The nanobody covered a patch of strands and loops on a LytTR family DNA-binding domain-containing protein from Leuconostoc lactis. This surface offered tyrosine rings and small hydrophobic side chains for packing, with exposed backbone groups between them for hydrogen bonding.

Target sequence: MTLPSSHQREIVDVNDMIYIASNVMASHRATIYCEQRQIDLRATMKTLADLSDKLIQIHAAYVINRDKICYLDWHNHTVILDTCVALPYSKRHFKQLQTLLKSSIDKM

Starting nanobody: DVQLVESGGGLVQPGGSLRLSCAASESGNGFSVMAWYRQGPGEQRELVAVIRVQVPPQYADSVKGRFTISRDNAKNMVYLLMSNLRPEDTAVYYCNRLEDGPWGQGTQVTVSS

In silico complex, binder last:
């Protein structure tokens, strides 16, 4: 998919996306963290989550690729990604995440 | 549930230094993000510093060059080193994970002659 960036359009495969973080010091700025690069752009977390059903907002400041989830650490209210990055999730998103992982476990 | 406890505040003279601490009640995974906020008398709470994975820490313009946020993942601690303190830094300081979680009681910093 093609994303606008600070300087030019970027072509990004959603499968390469790991997570997206908002810039909390700059409104409507975000960074997409991919397997081998990062992309800075002007966007909201909601707009970015809507680009693909693989992208799930877990916190006001974070969107993740659902295919990169390793497990939930519900004691620390964090999502652990396959890269070992730990990101906070909000209570608002906890039920959705719990259901998602329970469904994946059931298919195994 | 995760609880965050702030400590290290106190009374200090202008130009002095303090180190604030933020402790998590549960551990097992390092925190990917932590932030310090402050609320001065009659003011709204403001974001002061943020530490995140994969990027350098960020600071509000009012504290750049004087405050340093850091973490010790082994101890599940986040710190705010405040140097060259000014009277306008007087506030209650809070830590939080950039989220809609509950606020702690904070730690009072008072900069006065």
């Amino acid at each position: 998919m093609t994303l606008p960036s600070s300087h030019q359009r970027e072509i990004v495969d959603v499968n390469d996306m790991i997570y997206i973080a908002s810039n909390v010091m700059a409104s409507h700025r975000a960074t997409i963290y991919c397997e081998q690069r990062q992309i800075d752009l002007r966007a909201t977390m909601k707009t970015l989550a809507d680009l693909s059903d693989k992208l799930i907002q877990i916190h006001a400041a974070y969107v993740i690729n659902r295919d990169k989830i390793c497990y939930l650490d519900w004691h620390n209210h964090t999502v652990i990604l396959d890269t070992c990055v730990a990101l906070p999730y909000s209570k608002r998103h906890f039920k959705q995440l719990q259901t998602l992982l329970k469904s994946s476990i059931d298919k195994m | 549930d995760v609880q965050l406890v702030e400590s290290g505040g106190g009374l200090v003279q202008p130009g002095g230094s303090l180190r604030l601490s933020c402790a998590a009640s549960e551990s097992g995974n390092g925190f990917s993000v932590m932030a310090w906020y402050r609320q001065g008398p009659g003011e709204q709470r403001e974001l002061v510093a943020v530490i995140r994975v994969q990027v350098p820490p960020q600071y509000a313009d009012s504290v750049k060059g004087r405050f340093t946020i850091s973490r010790d993942n082994a101890k599940n601690m986040v710190y705010l080193l405040m140097s060259n303190l000014r009277p306008e830094d007087t506030a209650v300081y809070y830590c939080n994970r950039l989220e809609d979680g509950p606020w702690g009681q904070g730690t009072q910093v008072t900069v006065s002659s």

All structures and outcomes here were computed, so they are plausible predictions that no experiment has checked. Numbering runs sequentially along each chain, without an antibody scheme. Replaced residues always belong to the binder, and the residues they touch belong to the target. A script made each trial from the running best, initially the starting nanobody.

## Trial 1: V55W, L98Q

V55 in CDR2 grazed the target's Y33, and L98 in CDR3 rested against V24. In the prediction, V55W with L98Q appeared to compromise binding severely. No reliable pose emerged. A polar amide may have suited V24 poorly, although the bulky tryptophan could also have been responsible.

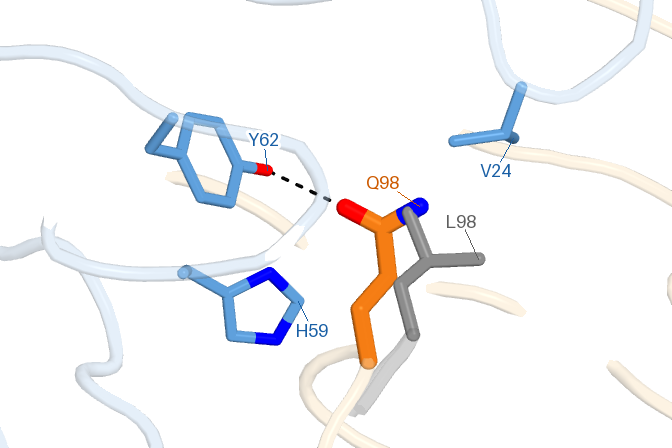
L98Q is shown near V24, H59 and Y62, with the old side chain gray, the new one orange and target residues blue. Dashes in these pictures mark polar contacts in a single prediction; the text counts only contacts that most of the models share.

## Trial 2: E26N, N29H, Q58V

In CDR1, E26 brushed H75 and N76, and N29 lay against I80. Q58 in CDR2 hydrogen-bonded to N23 and touched M25. Following these replacements, the modelled complex was far less stable and its geometry uncertain. Valine cannot make glutamine's side-chain hydrogen bonds, which was one possible cost.

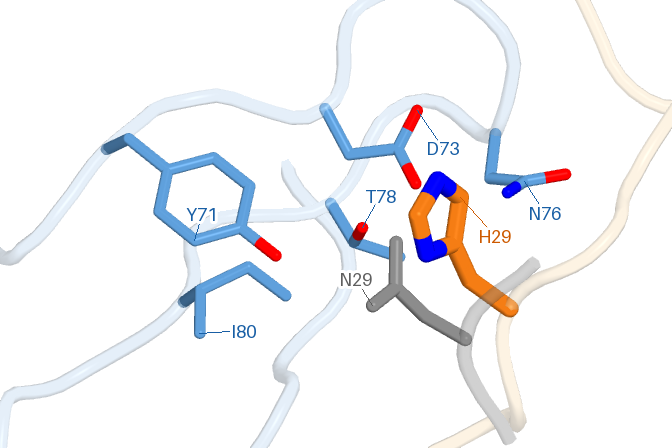
N29H is overlaid on the earlier pose near target N76, T78 and I80.

## Trial 3: N29E, R97K, D100Y

N29 contacted I80. In CDR3, R97 hydrogen-bonded to the backbone of N76 and H77 and, through its own backbone, to H59, while D100 skimmed S90. This variant was predicted to bind worse. It had no dependable pose, but lysine may have failed to reproduce arginine's branched hydrogen bonding.

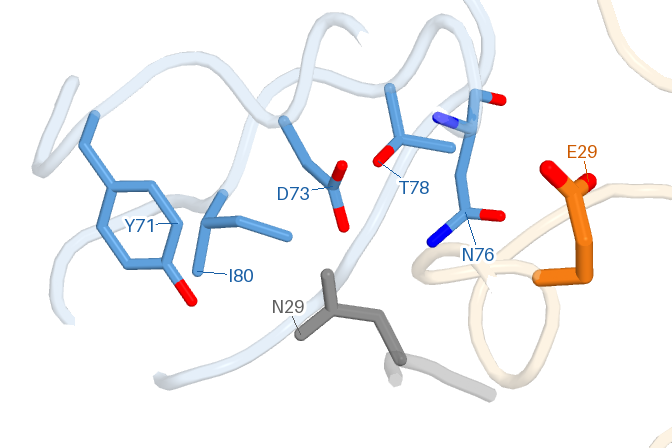
N29E is overlaid on the earlier pose near target D73 and I80.

## Trial 4: E26P, Q54E, L98V

E26 lightly touched H75 and N76, and L98 met V24. Q54 in CDR2 hydrogen-bonded to Y19 and lay against Y19 and Y33. Grafting these replacements onto the running best loosened its predicted grip. The new contacts were unresolved; a charge beside the tyrosines, a shorter hydrophobic side chain or a stiffened CDR1 could each have contributed.

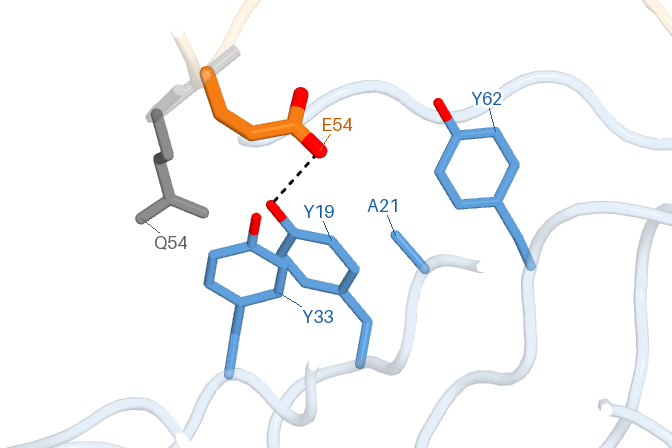
Q54E is shown with target Y19, Y33 and Y62.

## Trial 5: N29D, S32L, V33Q

Within CDR1, N29 touched I80, S32 sat against A86 and hydrogen-bonded to its backbone, and V33 nestled against Y62 and P88. The computed effect on binding was strongly unfavorable, leaving no trustworthy pose. Removing serine's hydroxyl while making a hydrophobic contact polar plausibly mismatched both spots.

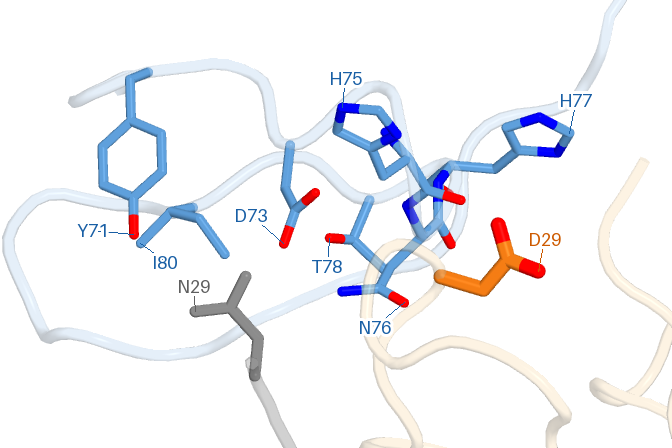
N29D is overlaid on the earlier pose near target D73, N76 and I80.

## Trial 6: N29D, Y59A

N29 leaned on I80, whereas Y59 in CDR2 only just reached M25. As modelled, N29D with Y59A appeared to weaken binding greatly, and the binder could not be placed reliably. The target's nearby D73 might have repelled aspartate, or the lost ring might have supported CDR2.

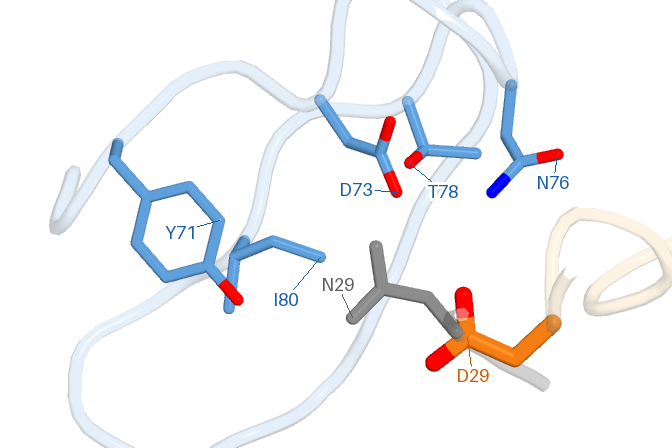
N29D is shown with target Y71, D73 and I80.

## Trial 7: S32K, D100I

S32 bonded to the backbone of A86, and D100 made glancing contact with S90. After S32K and D100I, the predicted complex was much less stable. With no settled pose, one can only suggest that lysine was too long for the space serine had occupied.

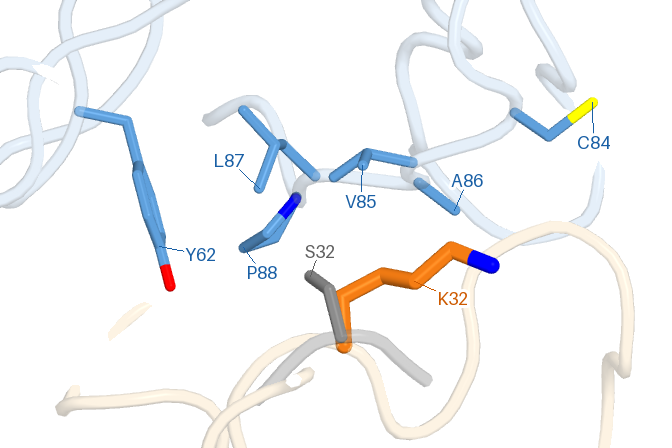
S32K is overlaid on the earlier pose near target Y62, A86 and P88.

## Trial 8: N29L, Q54G

N29 touched I80, and Q54 engaged Y19 and Y33. The variant carrying N29L and Q54G was expected to bind far worse. Its placement was unclear, though glycine may have made CDR2 too flexible. The starting nanobody remained the running best.

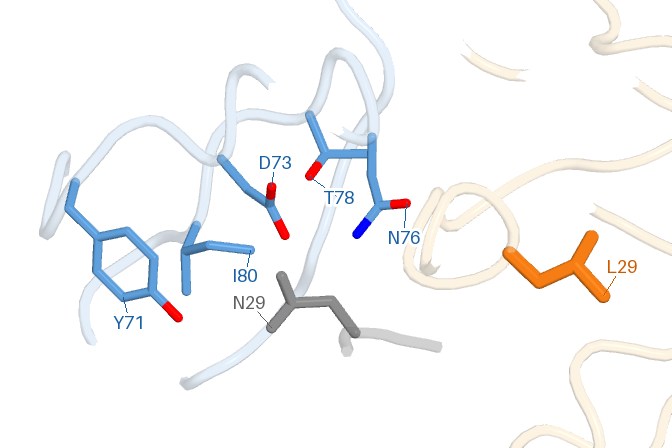
N29L is overlaid on the earlier pose near target Y71, T78 and I80.

## Trial 9: R52M, E99D

R52 in CDR2 lay against Y62 and hydrogen-bonded to the backbone of S22, while E99 in CDR3 had no lasting contact. Introducing R52M and E99D greatly improved the predicted grip, and both were carried forward.

The pose shifted. M52 kept the Y62 contact, and D99 settled against A60 and S90, hydrogen-bonding to the A60 backbone and S90 and forming a salt bridge with R92. The binder's F31 gained N76 and T78, and V33 gained H59, while V2 left N76 and S32 left A86. Uncharged methionine may have suited the tyrosine ring better, and the shorter acid may have fitted its polar neighbors, but neither was tested alone.

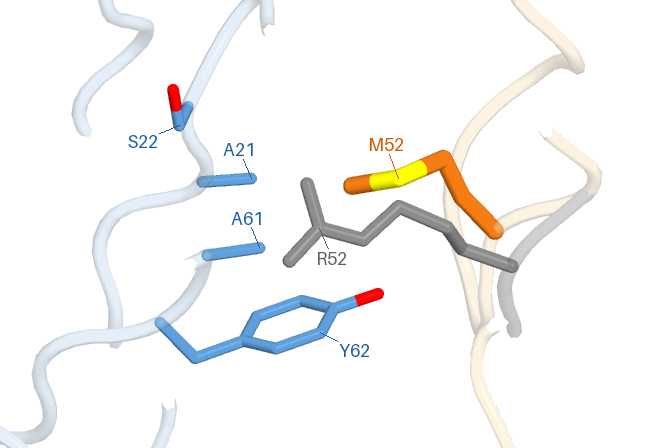
R52M is shown near target S22 and Y62, with the old binder overlaid on the new pose.

## Trial 10: F31W, D100N

F31 in CDR1 rested on N76, T78 and A86, and D100 now grazed K91. The predicted effect of F31W with D100N was unfavorable. Neither new residue held a steady contact, and the binder's L98 lost H59. The larger indole probably did not fit where the phenyl ring had.

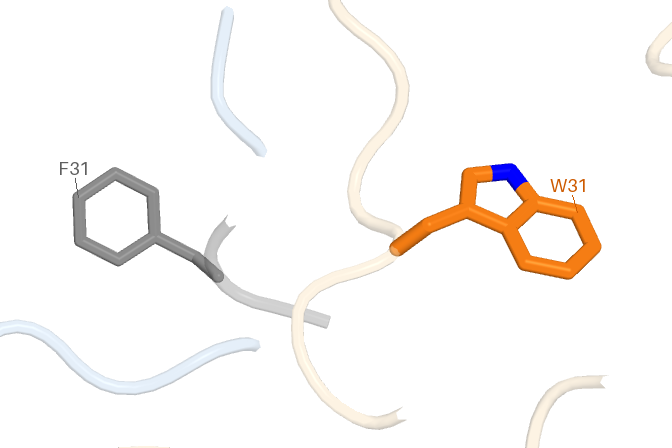
F31W is shown with the old binder overlaid on the new pose and no target residue close enough to draw.

## Trial 11: F31T, V33F

F31 covered N76, T78 and A86, while V33 sat against H59 and Y62. By computation, F31T with V33F appeared to impair binding severely. No credible pose remained. Shrinking one side chain and enlarging the other may have left a gap beside a clash.

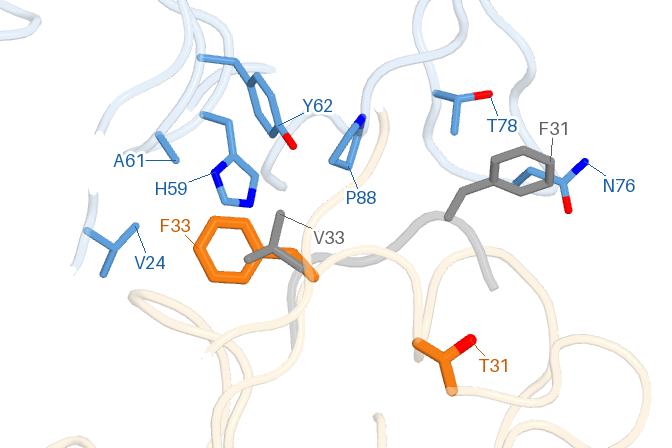
V33F and F31T are shown with target H59, Y62, N76 and T78.

## Trial 12: G30R, V55A, L98Y

G30 in CDR1 had no persistent contact, V55 lay against A21 and Y33, and L98 met V24 and H59. Following these replacements, the modelled complex was more stable, and all three joined the running best.

R30 found no steady partner, A55 only brushed A21 and Y33, and Y98 retained V24. The binder's Q54 gained packing and a backbone hydrogen bond with Y19. A smaller neighbor at position 55 may have let it approach, though the credit cannot be divided.

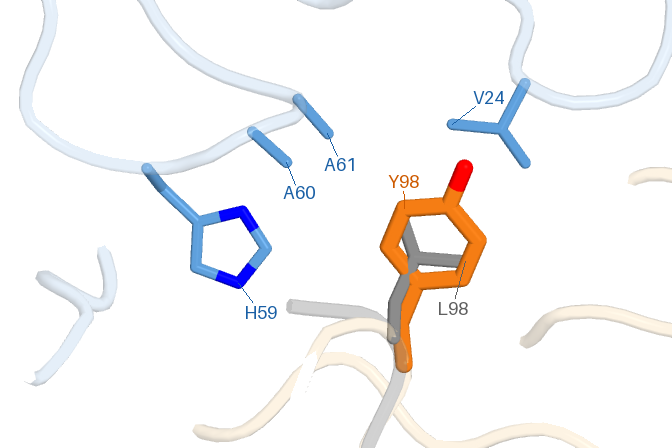
L98Y is shown with target V24, H59 and A60.

## Trial 13: Y59L, Y98E

Y59 skimmed M25, and Y98 leaned on V24. With Y59L and Y98E, the nanobody was predicted to bind far worse and had no clear pose. A carboxylate would be a poor partner for valine, although losing the ring at position 59 may also have mattered.

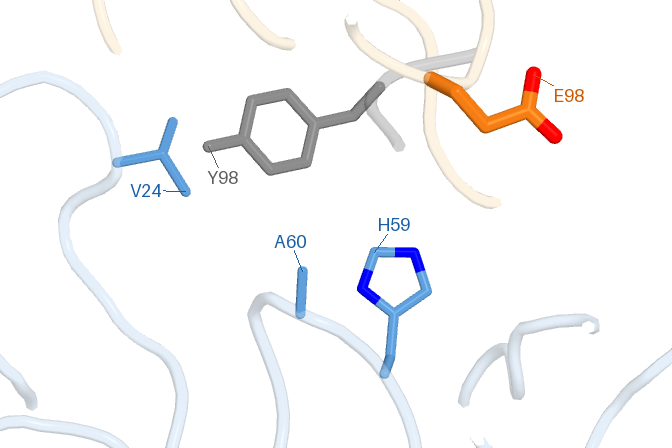
Y98E is overlaid on the earlier pose near target V24, H59 and A60.

## Trial 14: Q54W, Q58L

Q54 touched Y19, V85 and L87, with its backbone bonded to Y19. Q58 lay against N23 and hydrogen-bonded to the backbone of S22, V24 and M25. Grafting on Q54W and Q58L sharply loosened the computed grip. The pose was unreliable, but leucine could not have supplied those side-chain bonds, and tryptophan may have crowded its site.

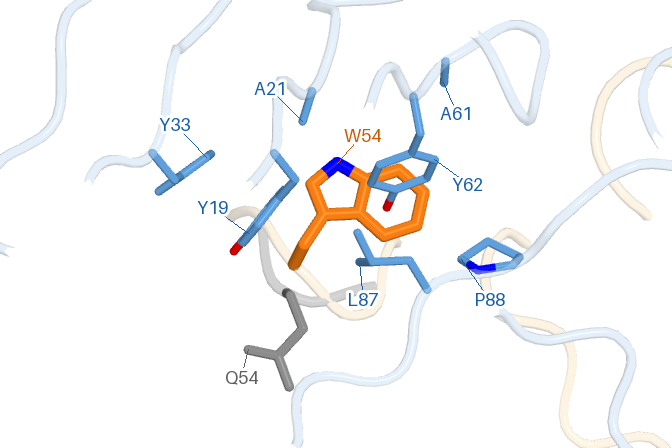
Q54W is overlaid on the earlier pose near target Y19, Y62 and L87.

## Trial 15: P56M, Y59E

In CDR2, P56 lightly touched Y33, as Y59 did M25. The modelled effect on binding was strongly unfavorable.

M56 made no lasting contact, and E59 still grazed M25. The binder's Q54 lost its hold on Y19 and Q58 its bond to S22, although Q58 gained M25 and D99 regained a salt bridge with R92. These changes suggest that the replaced residues had helped to position CDR2.

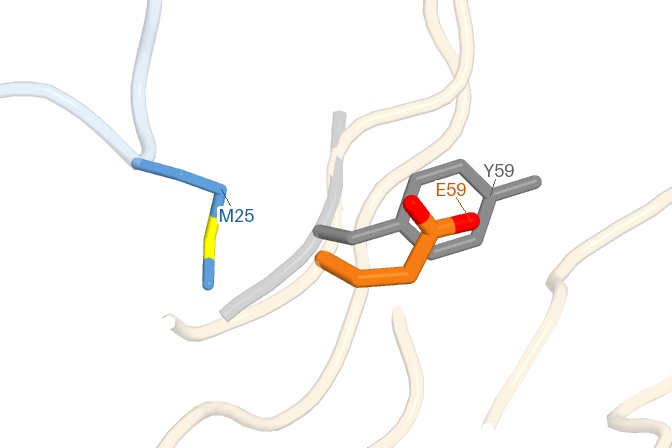
Y59E is shown beside target M25.

## Trial 16: S32D, Q54A

S32 no longer had a steady partner, while Q54 contacted Y19, V85 and L87. In the prediction, S32D with Q54A appeared to boost binding, and both were kept.

D32 hydrogen-bonded to H59 and rested against P88. A54 preserved the packing and backbone bond with Y19, while the binder's F31 lost A86. Aspartate plausibly gave histidine a good acceptor, and a bond made by the backbone needed no long side chain, but the two effects were not separated.

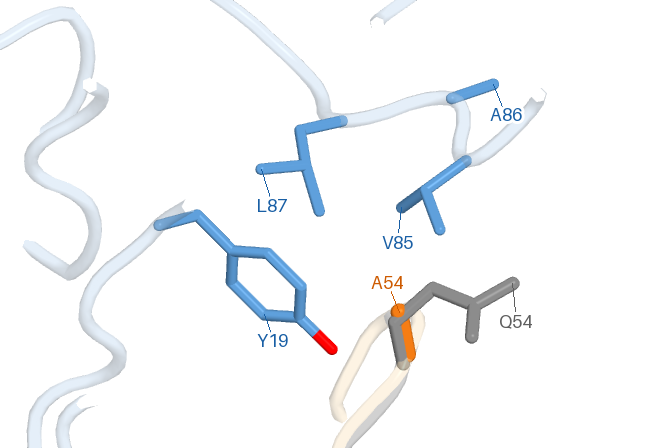
Q54A is shown with target Y19, V85 and L87.

## Trial 17: D99L, G101T

In CDR3, D99 by now lay against H59 and A60, and G101 had no regular contact. Following D99L and G101T, the predicted complex was about equally stable, so the running best stood. L99 just reached A60, and T101 held no steady contact. The contacts do not explain why reduced packing cost so little.

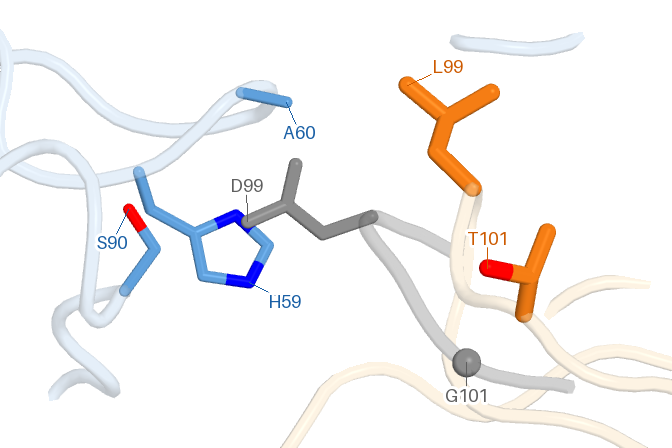
D99L and G101T are shown with target H59, A60 and S90.

## The overall best design

The best design came from trial 16 and carried G30R, S32D, R52M, Q54A, V55A, L98Y and E99D. It was predicted to bind far better than the start, with a confidently modelled interface.

Final sequence: DVQLVESGGGLVQPGGSLRLSCAASESGNRFDVMAWYRQGPGEQRELVAVIMVAAPPQYADSVKGRFTISRDNAKNMVYLLMSNLRPEDTAVYYCNRYDDGPWGQGTQVTVSS

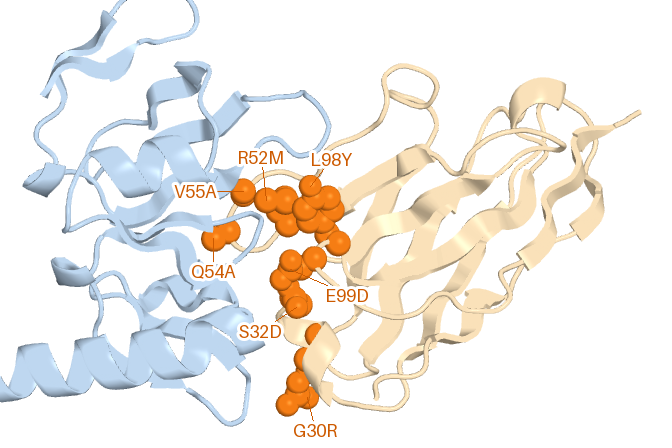
The final complex is shown with the target pale blue, the binder pale orange and side chains that differ from the start as orange spheres.

## What this target wants

The predictions favored hydrophobic packing around the target's V24, M25 and Y62. The binder's V33 and M52 met Y62, while L47, V50 and Y98 covered V24 and M25 between them. To one side, F31 laid its ring on N76 and T78.

Polar contacts surrounded this packing. The binder's Q58 offered an amide to the backbone of S22, V24 and M25, D32 offered a short acid to H59, and D1 paired with K91. The backbones of V53 and A54 bonded to Y62 and Y19 respectively, and alanine sufficed at positions 54 and 55. D99 sat against H59 and A60, though leucine was tolerated there alongside G101T.

Because replacements always came in groups, the cautions are inferences. The predictions favored keeping the binder's N29, F31, V33, Q58 and Y59, the last despite its faint contact. They disfavored variants with leucine or lysine at position 32, with glycine, glutamate or tryptophan at 54, or with glutamine, glutamate or valine at 98, where a large side chain with ample nonpolar surface seemed to suit the target's V24 best.